# Reshaping a nanobody against a MerR-type domain

The starting design is a nanobody that sits across the helices and N-terminal loop of an HTH merR-type domain-containing protein from Desulfobacterales. None of these binders has been made or tested, so all structures and outcomes are computed.

Target: MNIQDYSIGDTAKFSGASMKQIRNWEAKGYIPTADRVVSGDRSYRRFNLKQLELITSIKNLLDEGYTLPAAAEKAASEMR

Starting design: QVQLQESGGGSVQPGGSLTLSCAASGYILRILMMGWFRQAPGKENEGVAAIYIDEGSITYADSVKGRFTISRDNAKDTVYLRMNSLKPEDTAIYYCASIIILSPNGSNRFYWGQGTQVTVSS

Computed backbone of the complex, before any changes:
Amino acid sequence: MNIQDYSIGDTAKFSGASMKQIRNWEAKGYIPTADRVVSGDRSYRRFNLKQLELITSIKNLLDEGYTLPAAAEKAASEMR
Amino acid sequence: QVQLQESGGGSVQPGGSLTLSCAASGYILRILMMGWFRQAPGKENEGVAAIYIDEGSITYADSVKGRFTISRDNAKDTVYLRMNSLKPEDTAIYYCASIIILSPNGSNRFYWGQGTQVTVSS
């Protein structure tokens, strides 16, 4: 585990979002496209600390009752 | 009302040592990660060292391996960063950060301290 390089599984654990949510948010453009690392014939998403923090904020805002578009916009505006 | 409070920053000559501490306080159900991050003037935030509590693992940035040691006091929700053989390039504001669970439903929160200045110069 690297302090600024997280798998999608670690990102889900630390953010509280599901891996499915994270993939969906990336596909819809609510979070930046994650870097990809190739190992064998597979490609794996890698997330940095800023992305983890953003994903965590979106998850918490959804839990508070915001819609996904509103949560994503608010989370992005609150990033340091 | 979780708060992270850093202390121990200051100025030292190259080759010197400092120990930073970070205490977490407030109503905390569980800590998932505590660590140290730094931001030098004109540079992006850089991870320095972290403890991942459930995994029982410690990670260091390559630039500090062998010089810095992170440790934890479970009884006080406190982590320390012992910094030896300090170099001018270690000059930065050092931030404590943590991922903390506040409730049984896994409501995870990212917390940052206010930062403490470390200056290494002749």
């Amino acid at each position: 585990m690297n302090i600024q390089d997280y798998s999608i599984g670690d990102t889900a654990k630390f953010s509280g979002a599901s891996m499915k949510q994270i993939r969906n948010w990336e596909a819809k453009g609510y979070i930046p496209t994650a870097d990809r690392v190739v190992s064998g014939d597979r490609s794996y998403r890698r997330f940095n600390l800023k992305q983890l923090e953003l994903i965590t904020s979106i998850k918490n805002l959804l839990d508070e009752g915001y819609t996904l578009p509103a949560a994503a916009e608010k989370a992005a505006s609150e990033m340091r | 009302q979780v708060q992270l409070q850093e202390s121990g920053g200051g100025s030292v000559q190259p080759g010197g040592s400092l120990t930073l501490s970070c205490a977490a306080s407030g109503y905390i159900l569980r800590i998932l990660m505590m660590g140290w991050f730094r931001q030098a003037p004109g540079k992006e935030n850089e991870g320095v060292a972290a403890i991942y509590i459930d995994e029982g693992s410690i990670t260091y940035a390559d630039s500090v391996k062998g010089r810095f040691t992170i440790s934890r006091d479970n009884a006080k929700d406190t982590v320390y960063l012992r910094m030896n053989s300090l170099k001018p390039e270690d000059t930065a504001i050092y931030y404590c950060a943590s991922i903390i669970i506040l409730s049984p439903n896994g409501s995870n929160r990212f917390y940052w301290g206010q930062g403490t200045q470390v200056t290494v110069s002749s």

Numbering is sequential along each chain, not by an antibody scheme. Binder L32, Y52, I99 and N108 gather around target F14, while binder F37, F110 and W112 cover target L49. Binder D54 and E55 form salt bridges with target K13, as binder R109 does with target E64.

## CDR3 on the helices, CDR2 at the N-terminus

Problem: Does S107->R improve predicted affinity over the starting design?

Solution: No, it is about equal, and the edit is dropped. Serine grazes target N60, whereas arginine hydrogen-bonds to the target D63 backbone and pairs with E64. Immobilizing a flexible side chain may offset those gains.

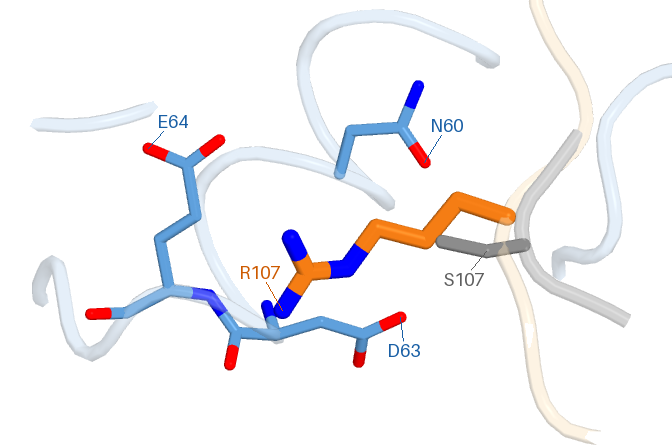
S107->R near target N60, D63 and E64, with the old side chain gray, the new orange and the target's residues blue. Only one of the repeated predictions is pictured each time, with dashes for its possible hydrogen bonds; some don't hold up in repeat predictions, and the text doesn't count them.

Problem: Is modelled complex formation favored or disfavored by Y52->N + D54->N?

Solution: Disfavored. Tyrosine lies against target M1, I3, Y6 and F14 and hydrogen-bonds to Y6; asparagine reaches only F14. Neutral binder N54 loses the bridge to target K13, and the binder shifts.

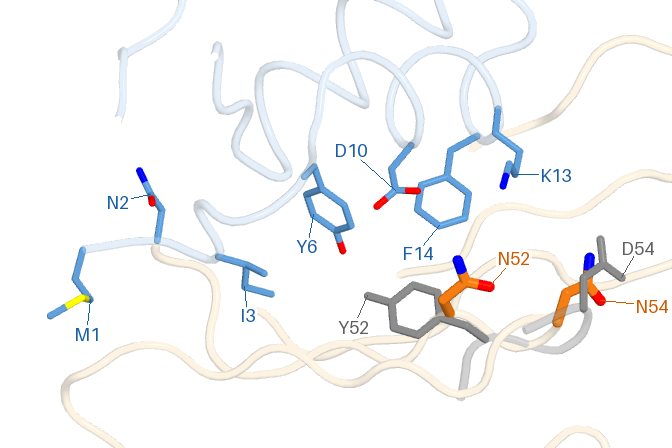
Y52->N + D54->N near target M1, Y6, K13 and F14.

Problem: Is the Y52->S variant a stronger predicted binder than the running best?

Solution: No, roughly equivalent, so it is not kept. Serine also reaches only target F14, the binder shifts, and its D54 bridge breaks. The contacts do not explain why this design fares better than the previous one.

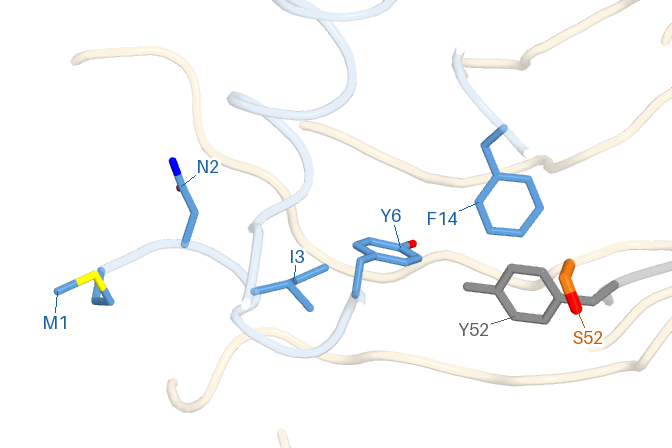
Y52->S near target M1, I3, Y6 and F14.

Problem: Does R109->H + F110->R give better predicted affinity?

Solution: No, far poorer, with no reliable placement on the target. The edits remove the arginine paired with target E64 and the ring against target L49, L52 and E53. A charge beside those leucines is probably costly.

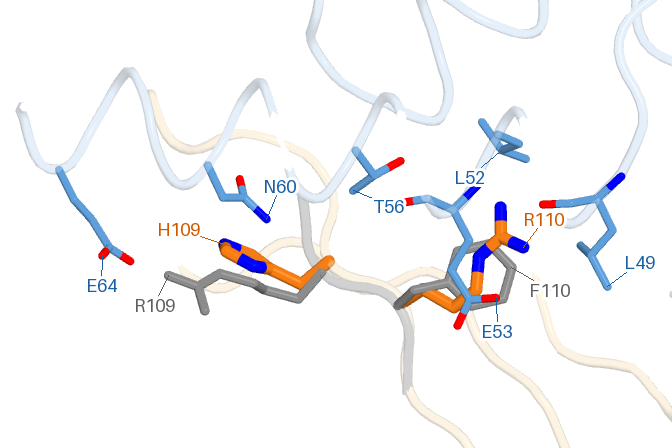
R109->H + F110->R laid onto the earlier pose, near target L49, L52 and E64.

Problem: Does L32->P + E55->P favor or disfavor the modelled complex?

Solution: It strongly disfavors it, leaving the binding mode uncertain. The leucine on target F14 and the glutamate on target M1 and K13 are both gone. Prolines may also distort the loops.

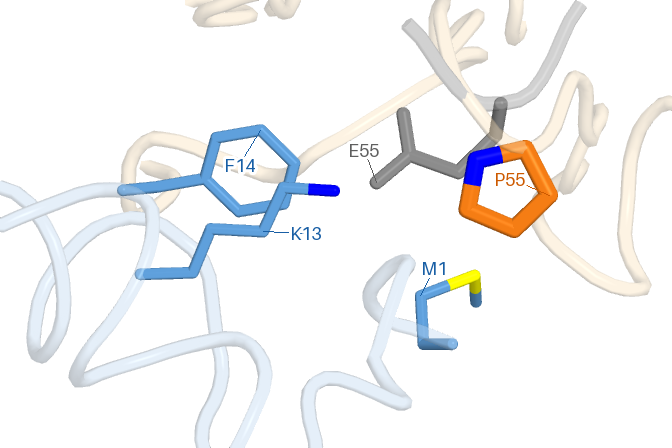
E55->P near target M1, K13 and F14.

Problem: Is the S107->V + F110->R variant expected to bind more strongly?

Solution: No, far more weakly, and it cannot be placed with confidence. The replaced serine only skims target N60, so suspicion falls again on arginine beside target L49 and L52, though no design isolates it.

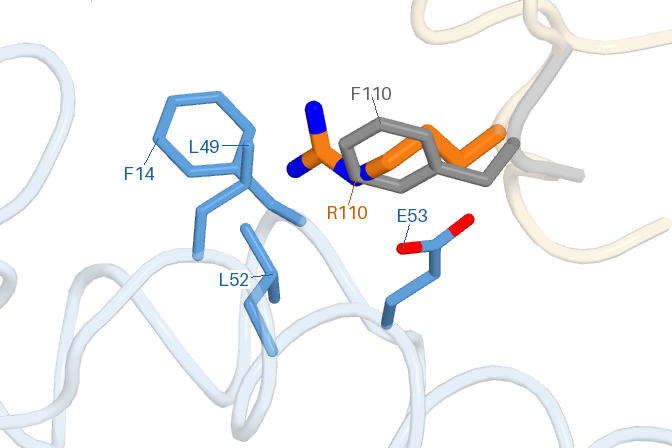
F110->R laid onto the earlier pose, near target L49, L52 and E53.

## Around target L49 and the body of CDR3

Problem: Does S57->L + F110->V give better predicted affinity?

Solution: Yes, and this becomes the running best. Valine keeps target L49 and E53 but loses L52, while binder position 57 makes no lasting contact either way. Binder M33 now meets target L49, and binder F37 and N45 reach target Q4, although some bonds to target K13 go. A smaller hydrophobic side chain may let the framework settle closer, but neither edit is tried alone.

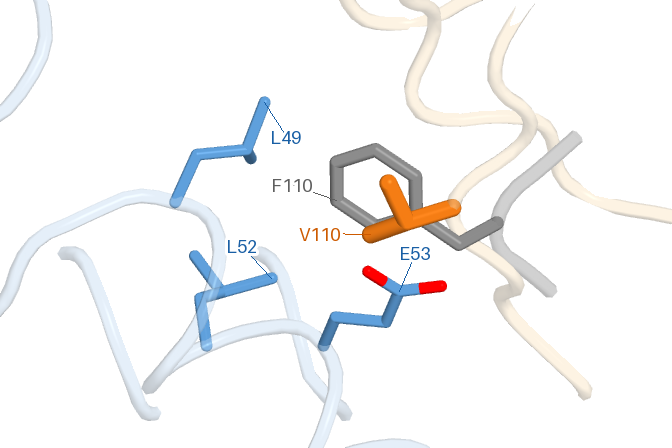
F110->V near target L49, L52 and E53.

Problem: Is modelled complex formation favored or disfavored by I100->V?

Solution: Favored, and the edit is kept. Neither side chain steadily touches the target, but binder N108 regains packing on target S15, perhaps through a small loop adjustment.

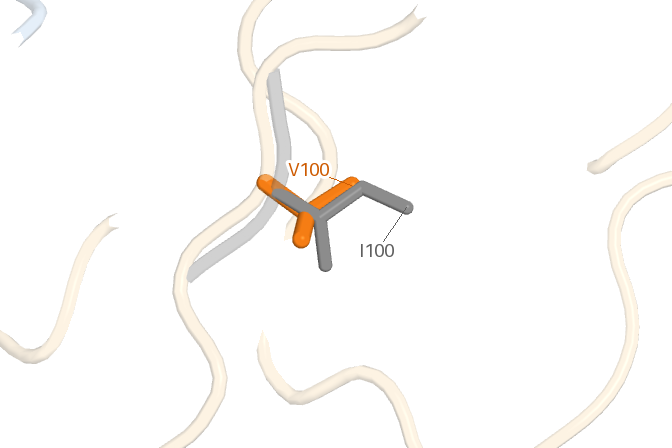
I100->V, with no target residue close enough to draw.

Problem: Is the P104->D variant a stronger predicted binder?

Solution: Yes, stronger, and it is carried forward. Neither residue engages the target, yet binder N108 gains packing on target F14. Removing proline's backbone constraint may help CDR3 fit.

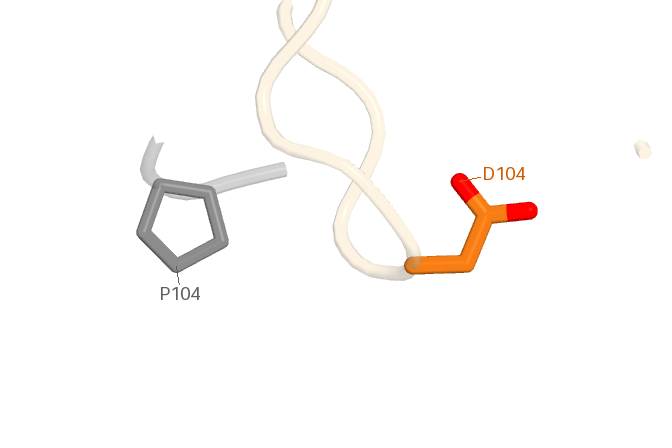
P104->D, with the old binder laid onto the new pose.

## Target F14 and the neighboring helix

Problem: Does L32->Y + L57->F give better predicted affinity than the running best has?

Solution: No, poorer. Tyrosine adds target K13 to leucine's F14 contact, while phenylalanine loses a faint touch on target M1. Binder D54 recovers its salt bridge, but binder N108 stops packing on target F14, possibly because of crowding.

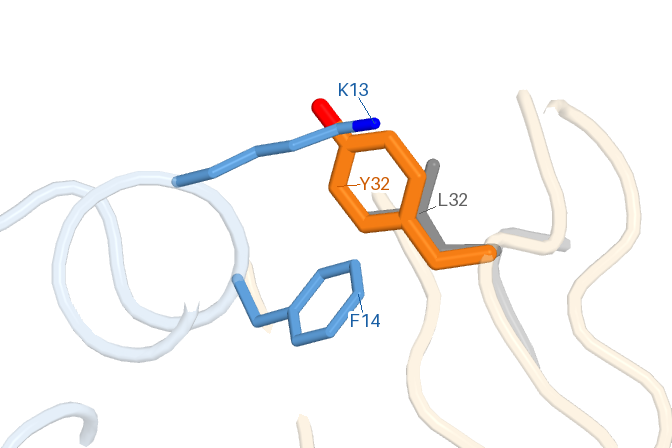
L32->Y near target K13 and F14.

Problem: Does I99->V favor or disfavor the modelled complex?

Solution: It disfavors it. Isoleucine now spans target F14, L49 and L52, whereas valine, one carbon smaller, reaches only F14. Binder V110 and W112 lose packing too, suggesting an underfilled hydrophobic core.

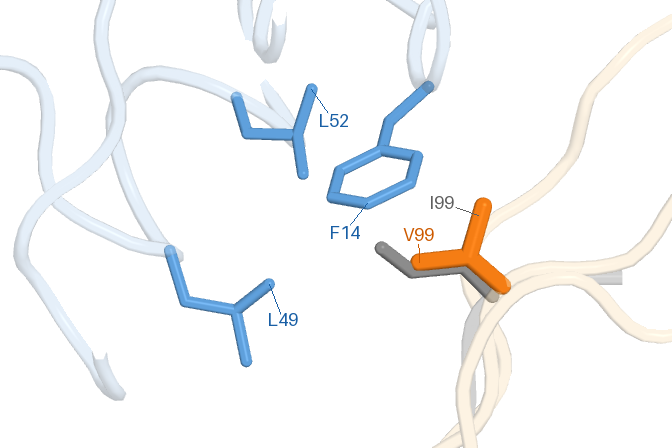
I99->V near target F14, L49 and L52.

Problem: Is the S103->A + S107->N variant expected to bind more strongly?

Solution: No, about equally, and neither edit stays. Binder position 103 remains out of steady contact. Asparagine rests more fully on target N60 than serine does, to no evident benefit.

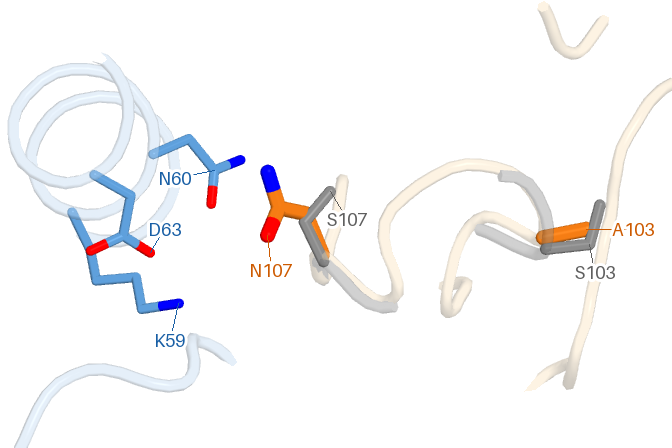
S103->A + S107->N with target K59, N60 and D63.

Problem: Does I99->W + R109->D improve predicted affinity?

Solution: No, it is far poorer, and no dependable arrangement emerges. Tryptophan is probably too large for isoleucine's place among target F14, L49 and L52. Reversing the charge where arginine brushes target T56 and N60 may also hurt.

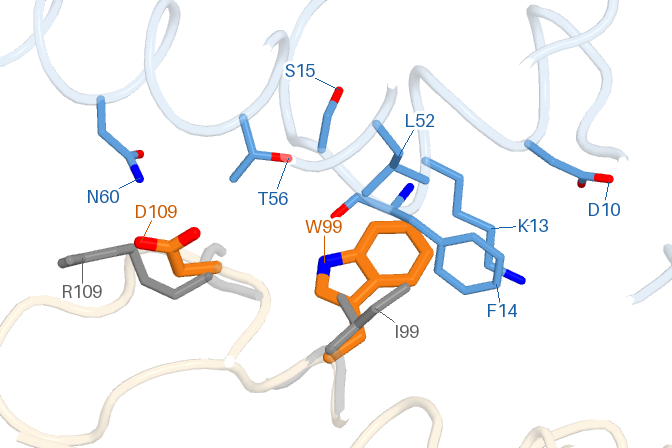
I99->W + R109->D laid onto the earlier pose, near target F14, L52, T56 and N60.

Problem: Is modelled complex formation favored or disfavored by I99->T?

Solution: Strongly disfavored. Like valine, threonine keeps target F14 but loses L49 and L52; binder N45 also loses its hydrogen bond to target Q4. Since threonine and valine are similar in size, the larger penalty probably reflects a hydroxyl in oily surroundings.

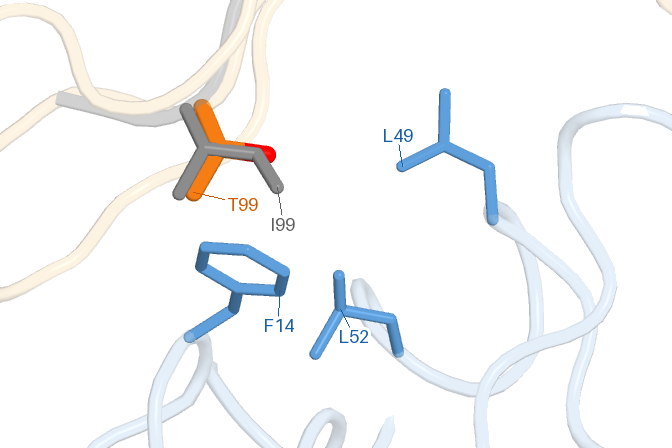
I99->T near target F14, L49 and L52.

Problem: Is the I101->T + S107->K variant a stronger predicted binder?

Solution: Yes, and both edits join the running best. Where serine grazes target N60, lysine lies along N60 and D63 and forms a salt bridge with D63, despite the positive target K59 nearby. Binder position 101 has no stable contact before or after. The bridge may help, but arginine's earlier bridge brings no gain, so lysine cannot take sole credit.

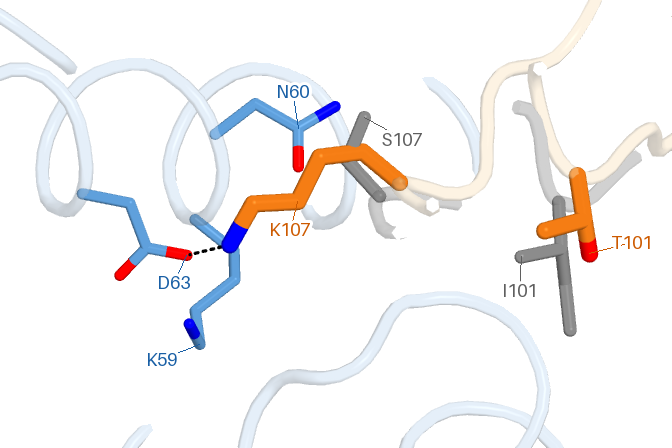
I101->T + S107->K with target K59, N60 and D63.

## The N-terminal loop and the rim of target F14

Problem: Does Y52->G + N108->D give better predicted affinity?

Solution: No, far poorer, with the binder's position unresolved. Glycine removes the ring against target M1, Y6 and F14. Aspartate lacks the amide that lets asparagine donate a hydrogen bond to the target F14 backbone. Either loss could matter.

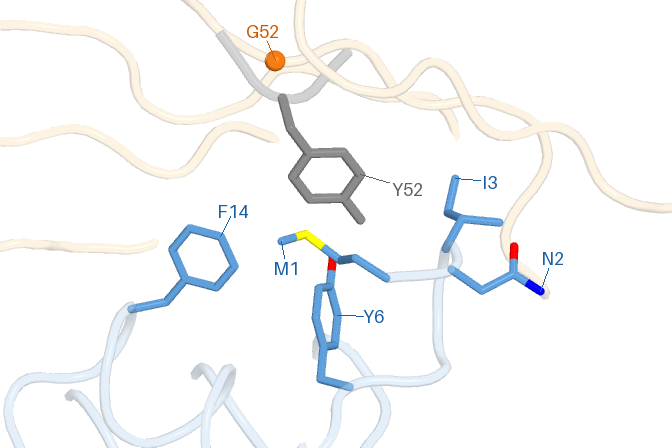
Y52->G laid onto the earlier pose, near target M1, Y6 and F14.

Problem: Does L32->N favor or disfavor the modelled complex?

Solution: Neither; formation is essentially unaffected, and leucine stays. Both residues touch target F14, suggesting that this spot tolerates a polar side chain of similar size.

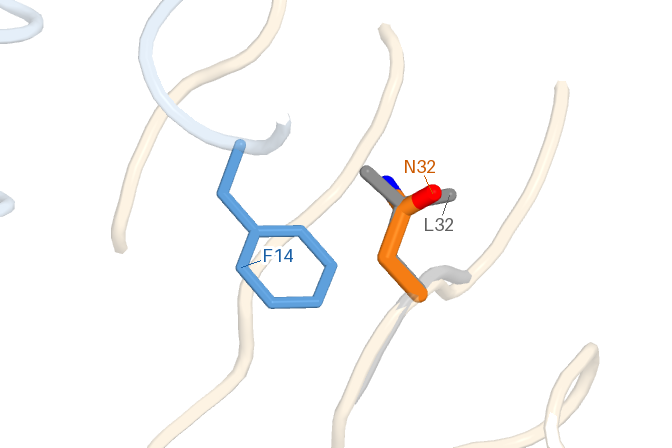
L32->N beside target F14.

Problem: Is the Y52->N + E55->M variant a stronger predicted binder?

Solution: No, far weaker. Asparagine gives up target M1 and Y6 and hardly reaches F14. Methionine loses glutamate's packing on target M1 and its bridge to K13. Binder D54 takes over that pairing, apparently without compensating.

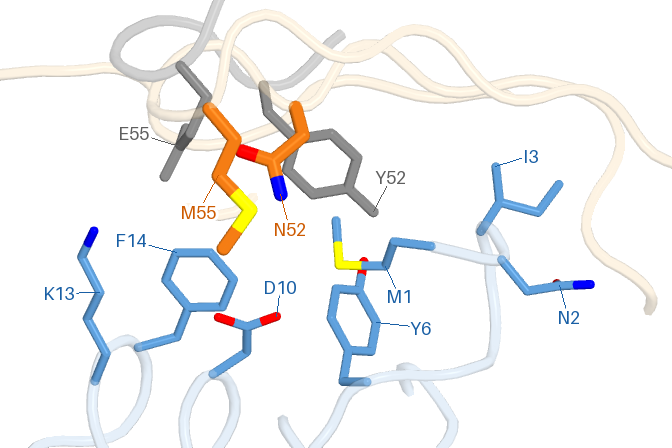
Y52->N + E55->M near target M1, Y6, K13 and F14.

Problem: Does T59->I + R109->E improve predicted affinity?

Solution: No, it is poorer. Isoleucine firms up threonine's light contact with target M1 and I3, while glutamate, like arginine, only skims the helix around target T56. These contacts do not explain the drop, though repulsion from that helix's acidic residues might.

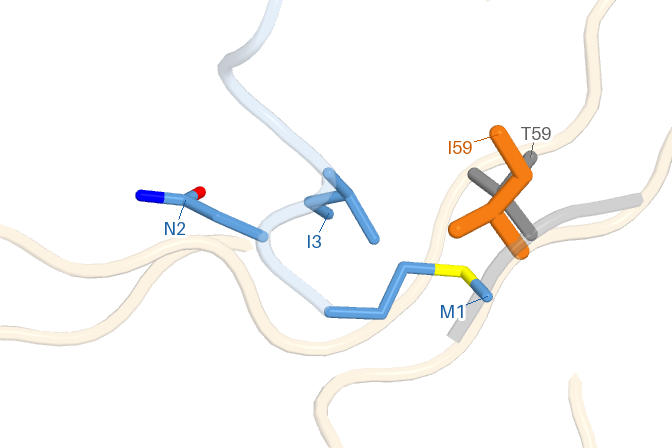
T59->I near target M1, N2 and I3.

## The whole interface

The overall best design carries S57->L + I100->V + I101->T + P104->D + S107->K + F110->V and is predicted to bind far better than the start.

Final design: QVQLQESGGGSVQPGGSLTLSCAASGYILRILMMGWFRQAPGKENEGVAAIYIDEGLITYADSVKGRFTISRDNAKDTVYLRMNSLKPEDTAIYYCASIVTLSDNGKNRVYWGQGTQVTVSS

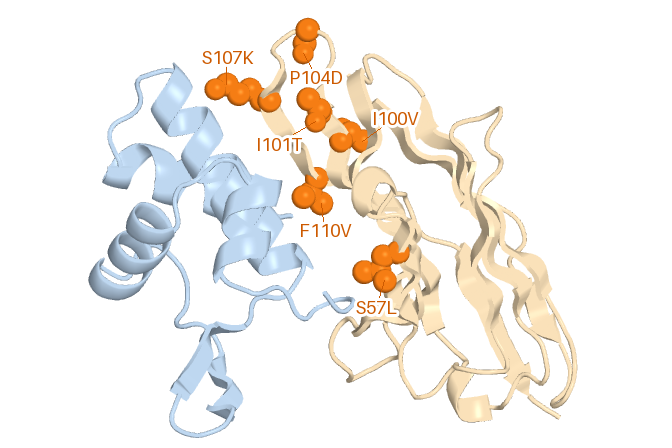
The final complex, with the target pale blue, the binder pale orange and the changed side chains as orange spheres.

The predictions favor closely fitted hydrophobic side chains over target F14, L49 and L52. Binder I99 is the clearest case, with M33, F37, V110 and W112 joining it around target L49. At the target's N-terminal end, the favored design keeps binder Y52, although serine alone is tolerated there, and binder N45 hydrogen-bonds to target Q4.

Around this core, the predictions favor an acid at binder 55 for target K13, an amide at binder 108 for the target F14 backbone, and possibly lysine at binder 107 for target D63. Binder V100 and D104 help without steady contact, perhaps by shaping CDR3.

They argue against a smaller or polar residue at binder 99. On the weaker evidence of paired edits, they also discourage tryptophan there, arginine at 110, acids at 109, prolines at 32 and 55, and removing binder Y52 together with another polar contact.